# Mutating a nanobody against a Leptospira VapC toxin

The target is a type II toxin-antitoxin system VapC family toxin from Leptospira.

Target sequence: MIKTIIDTGPIVAFFDESDNYCLQVRSFLKNFKGRLFTSLAVVTEVSYLLSDNKRIQKAFIEWINNNAISILNQDNEHFTSILYFMDKYSDRPMDFADASLMTLSDVYEINNIFTLDSDFRFYKSKKGKSLKIINENMIKD

Starting nanobody, numbered sequentially along the chain: QVQLVESGGGLVQAGGSLRLSCAASGSILGAVFVGWYRQAPGKQRELVAAIIGLAITEYADSVKGRFTLSRDNAKNTVYLQMNSLKPEDTAVYYCNVSLFGDYWGQGTQVTVSS

In silico complex, binder last:
């Protein structure tokens, strides 16, 4: 079973028919046989980005409630690591949600990511390792 | 693991109606995809209708306005109401669920006579 962190971009694309990646993301997730994980920070971002369509926003929240994506707990002690990533990648910049995912990847030892953000090619864990982007073919140089 | 059981197929004359049911062994509300495919003899399996992420419903162009998806969450059941049936709707109809894996029912035959 493949454990994979999912970022804001793919979730928004899955629910937003106008997103350029909508069809590709829906096809990928239809065939995905692993388990998806994310942070509450990502859930908050997705909810905000879907707020123009309340029906879809509520469907997303209900989908989370039915365990479509597992939410990894984030504790106060994790914030040292979040600050580390935000500082290390301040030139991009890496936002809080991305830093939370890098932190949770380290804490929960989940090394796969589903993302539409090419910057994840460059991010390294505290152990110096890159996450494996399982949808690499969707991300153009 | 999810088990899917289709029912409601049969023989019907053109212009008639059928309602297909797909009963799941457990909750499918967390599914990426819940829907129906069909396969006519000598043809590739094609999407008929789907519920995506609980609230997004899509229909093949050939069935829009004639077929309606619905569900009963308490019974873990998805329905395909098929109205104004045409001979070209003749196929085996398969229930499909994507929920931490890809699950298919055994299929139910729909035959529409002239």

All structures and effects described here are computational predictions, not measurements.

## Step 1: F100I

F100I, in the binder's CDR3, ranks far lower than the starting design, which remains the baseline. The original phenylalanine lies against target R35, whereas isoleucine loses that contact and only grazes target M1, K33 and G34. A flat ring suits the long side chain of arginine, and a shorter, β-branched residue probably cannot reach it.

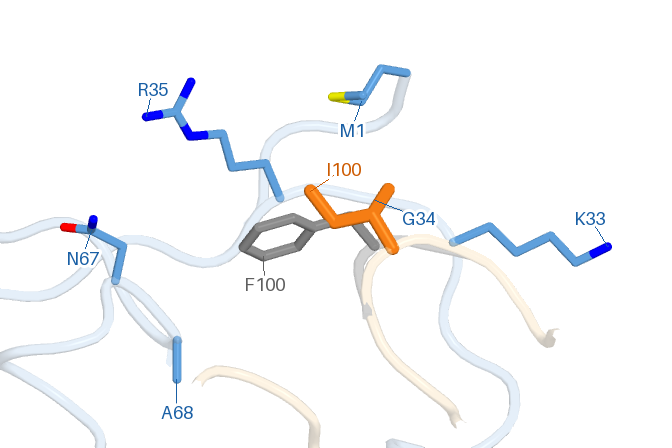
F100I near target M1, K33, G34 and R35, with the old side chain in gray, the new one in orange and target residues in blue. Dashes in these pictures mark polar contacts in a single prediction; the description keeps to bonds found in a majority of the models.

## Step 2: F100L

With F100L, the design ranks worse than the baseline, and the mutation is dropped. Leucine keeps the contact with target R35, which may explain why it costs less than isoleucine. The remaining deficit suggests that an aromatic face serves this arginine better than an aliphatic group.

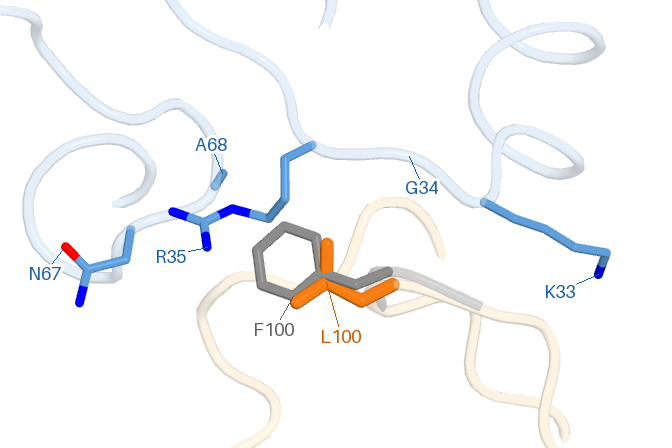
F100L beside target K33, G34 and R35.

## Step 3: L29F and G53Q

Combining L29F in CDR1 with G53Q in CDR2 is predicted to diminish binding sharply, and neither is kept. In the baseline, binder L29 rests against target N66, while binder G53 sits at the edge of contact with target F14, F15, A59 and W63. The variant cannot be placed reliably on the target, so its contacts are unknown. A polar glutamine could be hard to accommodate among those hydrophobic residues, but its effect cannot be separated from that of L29F.

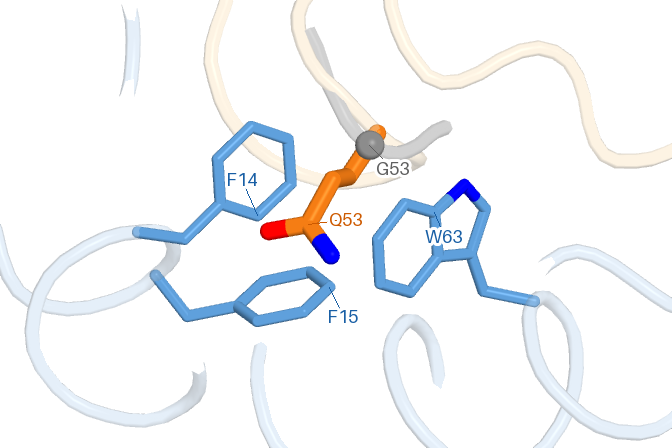
G53Q with target F14, F15 and W63, shown by laying the variant onto the earlier design's pose.

## Step 4: S27H and F100E

The pair S27H and F100E ranks lower, leaving the baseline unchanged. In CDR1, the serine brushes target N66, and the histidine makes no consistent contact. Glutamate at binder position 100 stays against target R35 and adds a salt bridge to it. The charge pair may be too exposed to water to make up for the lost ring, although S27H could also contribute to the decline.

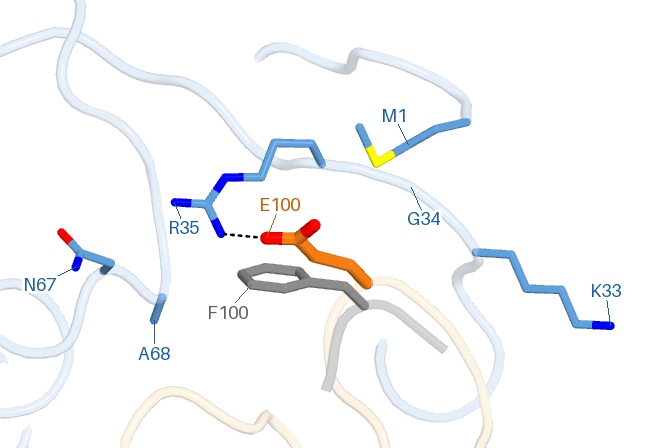
F100E beside target K33, G34 and R35.

## Step 5: L54R

The CDR2 mutation L54R is expected to give a much weaker binder and is discarded. The leucine lies against helical residues E62 and W63 of the target, while the arginine variant has no dependable docked structure. Target E62 might seem a natural partner for a positive charge, but the outcome suggests that covering the neighbouring nonpolar surface matters more.

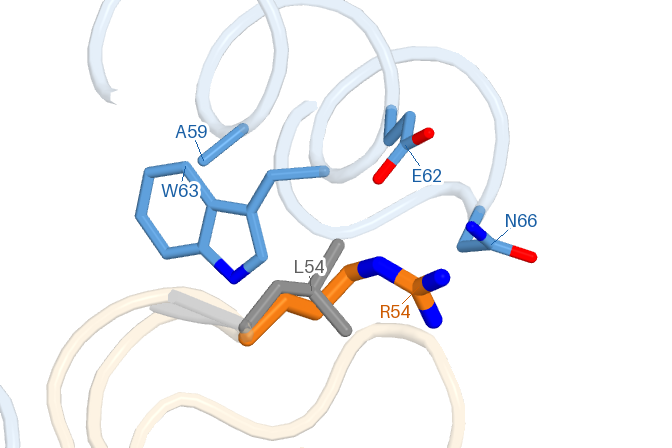
L54R with target A59, E62, W63 and N66.

## Step 6: L29I and S98Y

Together, L29I and the CDR3 mutation S98Y rank far worse than the baseline, so both are set aside. Binder L29 normally contacts target N66, and binder S98 nestles against target K30 while hydrogen bonding to its backbone. The variant's position on the target is uncertain. Tyrosine is probably too bulky to reproduce the serine's close approach, but L29I may be partly or wholly responsible.

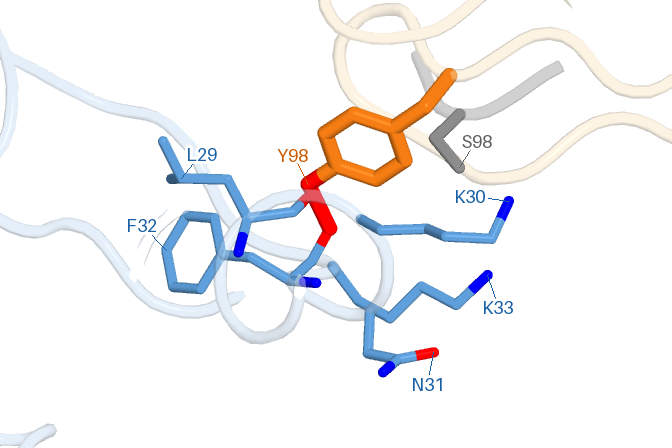
S98Y beside the target stretch from L29 to K33, including K30.

## Step 7: I52F and L54Y

Introducing I52F and L54Y in CDR2 is predicted to boost binding, and this variant becomes the baseline. Phenylalanine at binder position 52 meets target F14 and R26, as isoleucine did. Tyrosine at binder position 54 retains target E62 and W63 and also reaches A59.

Elsewhere, binder I56 loses contact with target R26, and the salt bridge from binder D102 to target K30 is absent from this structure. The broader coverage of the target's helices by two rings plausibly outweighs those losses, though this step does not show how much each mutation contributes.

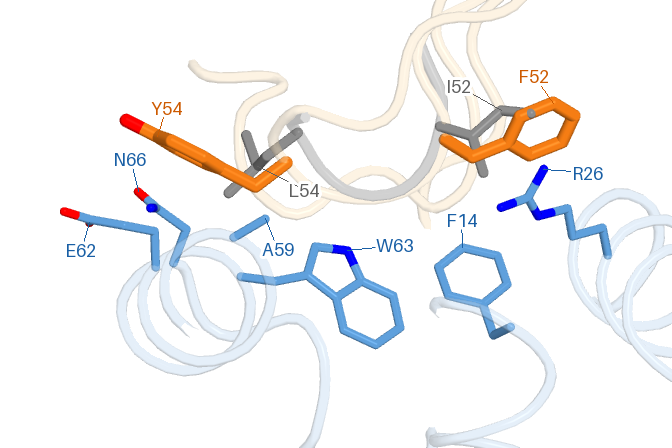
I52F and L54Y with target F14, R26, A59, E62 and W63.

## Step 8: F52W

F52W ranks higher than the baseline and is carried forward along with Y54. Tryptophan keeps the contacts with target F14 and R26 and extends to K30. Its larger ring system seems well suited to a site made of an aromatic residue and two long, basic side chains.

Framework residue Y37 of the binder no longer contacts target K30. Binder E58 gives up its salt bridge with target R26, but also escapes the nearby negative charge of target E17. The gain therefore belongs to F52W, although these shifts may be part of how it acts.

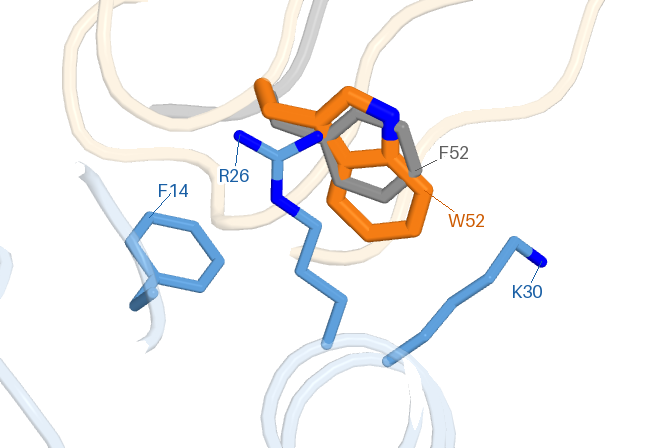
F52W with target F14, R26 and K30.

## Step 9: V32I

The ranking is essentially unchanged by V32I in CDR1, and the baseline keeps valine. Both side chains sit against target F14 and L29, and isoleucine also reaches target W63. This hydrophobic patch appears to have room for an extra methyl group without rewarding it.

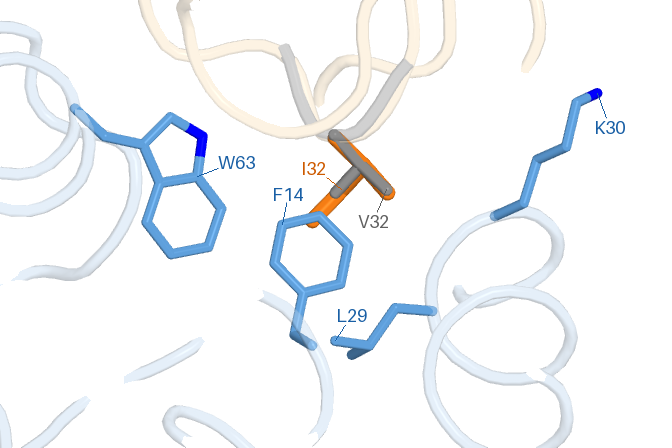
V32I among target F14, L29, K30 and W63.

## Step 10: L29I and D102T

A variant carrying L29I and D102T is expected to be a far weaker binder and is not adopted. Isoleucine preserves the contact that binder L29 makes with target N66. In CDR3, the current baseline again shows the salt bridge from D102 to target K30, and threonine trades it for a hydrogen bond to that residue's backbone.

Losing the charge pair is a plausible cause. However, L29I also appears in the large decline of step 6 and is never tested alone, so its β-branched shape may carry a cost of its own.

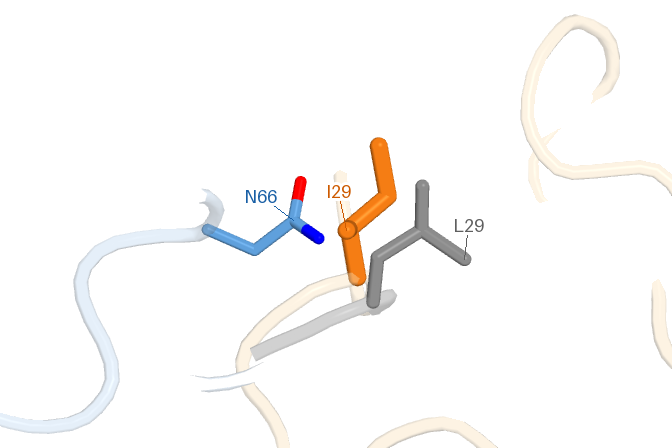
L29I next to target N66.

## Step 11: A55V

A55V in CDR2 ranks far lower, and alanine stays. The baseline alanine only skims target R55 and A59. Valine makes firmer contact with target A59, but the neighbouring binder residue Y54 loses its contacts with both A59 and W63. The added bulk seems to displace the tyrosine, exchanging a valuable interaction for a minor one.

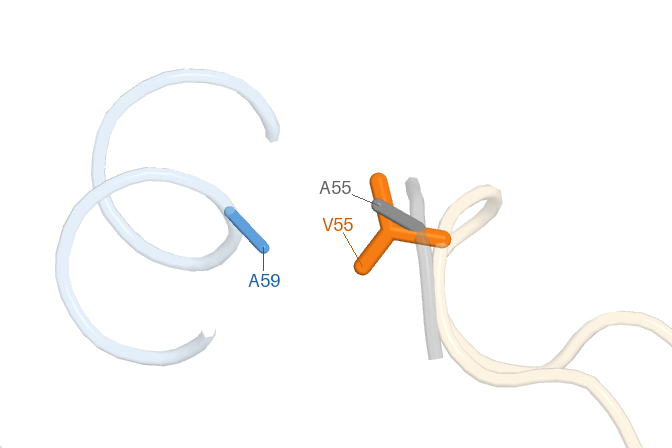
A55V next to target A59.

## Step 12: Y54T

Y54T is predicted to diminish binding, so the baseline retains tyrosine. Threonine still touches target A59 and E62, and it hydrogen bonds to the target helix backbone at A59 and to W63. It does not, however, lie against W63 as the tyrosine does. Read alongside L54R, this suggests that the site prefers a broad, uncharged surface, for which hydrogen bonds are an incomplete substitute.

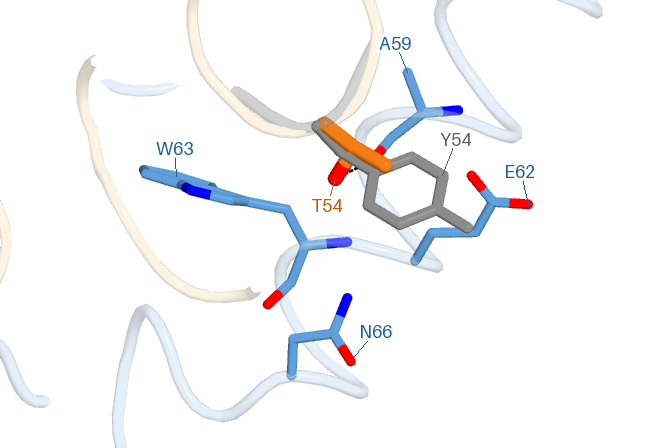
Y54T with target A59, E62, W63 and N66.

## Step 13: G53L

Relative to the baseline, G53L ranks much worse and is rejected. Where glycine makes only glancing contacts, leucine presses against target F14, F15 and W63. Binder V32 also gains contact with target W63, binder I56 regains target R26, and binder A55 forms a backbone hydrogen bond to target R55.

Against these gains, binder A31 loses its backbone hydrogen bond to target W63, and binder Y54 comes away from target A59 and W63. A side chain here probably wedges the neighbouring residues out of place or strains a loop shape that needs glycine. Either reading also fits the variant containing G53Q.

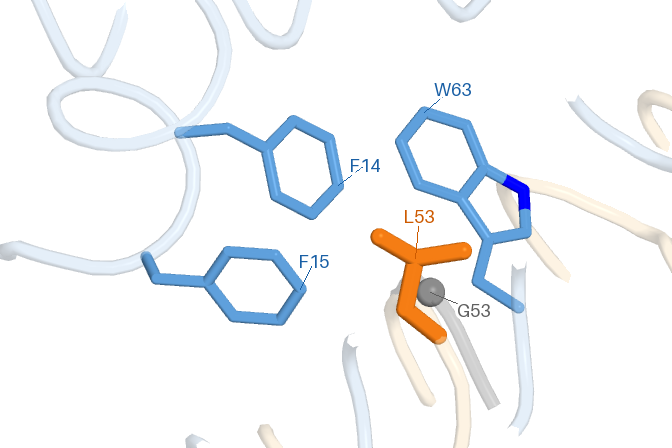
G53L among target F14, F15 and W63.

## Step 14: I56F and N96S

Pairing I56F in CDR2 with N96S in CDR3 is expected to make a much weaker binder, and the baseline stands. The phenylalanine keeps the isoleucine's contacts with target F15 and target I56 and adds target E17 and R26. Binder A55 also picks up target F15 and a backbone hydrogen bond to target R55.

Meanwhile, the shorter serine loses the hydrogen bond from binder N96 to target K30 and finds no stable partner. That loss could explain the decline, as could crowding by the new ring; the paired mutations leave the question open.

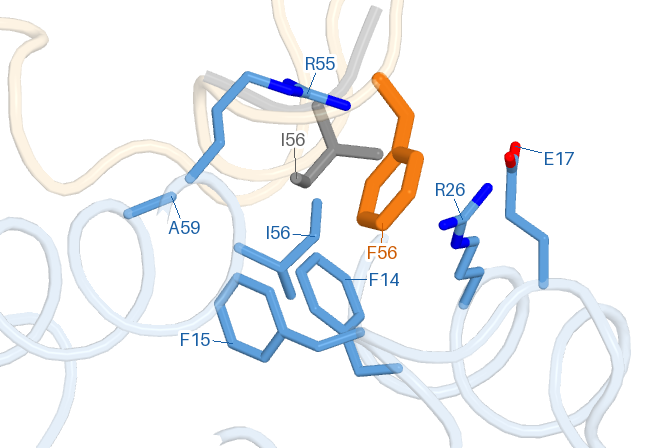
I56F with target F14, F15, E17, R26 and I56.

## Step 15: V32M

V32M ranks about level with the baseline and is not carried forward. Like isoleucine, methionine maintains the contacts with target F14 and L29 and adds W63. Branched and flexible hydrophobic side chains thus both seem acceptable here, with no evident benefit from greater reach.

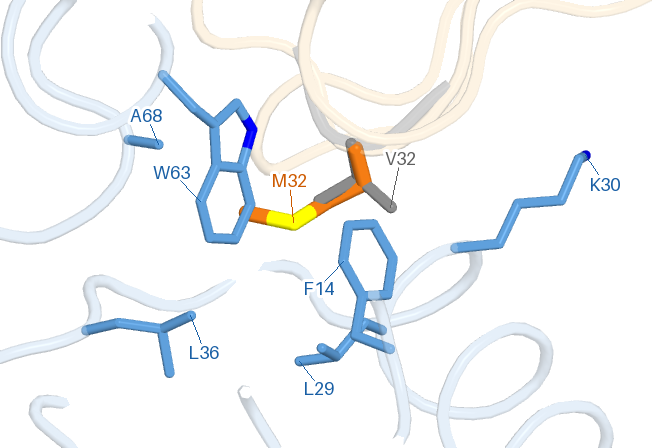
V32M among target F14, L29, K30 and W63.

## The design with I52W and L54Y

The best design overall is the baseline from step 8, which differs from the start by I52W and L54Y. It ranks far higher than the starting nanobody, and its interface is predicted with confidence.

Final sequence: QVQLVESGGGLVQAGGSLRLSCAASGSILGAVFVGWYRQAPGKQRELVAAIWGYAITEYADSVKGRFTLSRDNAKNTVYLQMNSLKPEDTAVYYCNVSLFGDYWGQGTQVTVSS

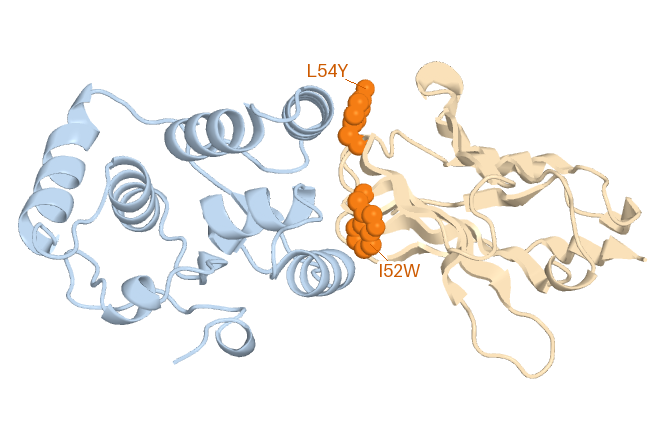
The whole final complex, with the target in pale blue, the binder in pale orange and the side chains changed by I52W and L54Y as orange spheres.

## What the predictions favor against this target

The predictions favor aromatic side chains at three binder positions: tryptophan at 52 against target F14, R26 and K30; tyrosine at 54 against target A59, E62 and W63; and phenylalanine at 100 against target R35. Between the CDR2 rings and just after them, small residues are preferred, with glycine at 53 and alanine at 55. Binder position 32 accepts valine, isoleucine or methionine beside target F14 and L29.

Target K30 is a hub, met by binder F33 and W52, by hydrogen bonds from N96 and S98, and by a salt bridge from D102. Target W63 is another, with hydrogen bonds to the backbone of binder G30 and A31. Binder L29 covers target N66, and binder I56 meets target F15 and I56. Keeping binder L29, I56, N96, S98 and D102 is the cautious choice, although each is changed only in combination with another mutation.

The changes to avoid are added bulk at binder positions 53 and 55, arginine or a small polar residue at 54, and loss of the ring at 100. Extra contacts are no guarantee of better predicted binding, particularly when they come at the expense of the existing ones around target W63 and K30.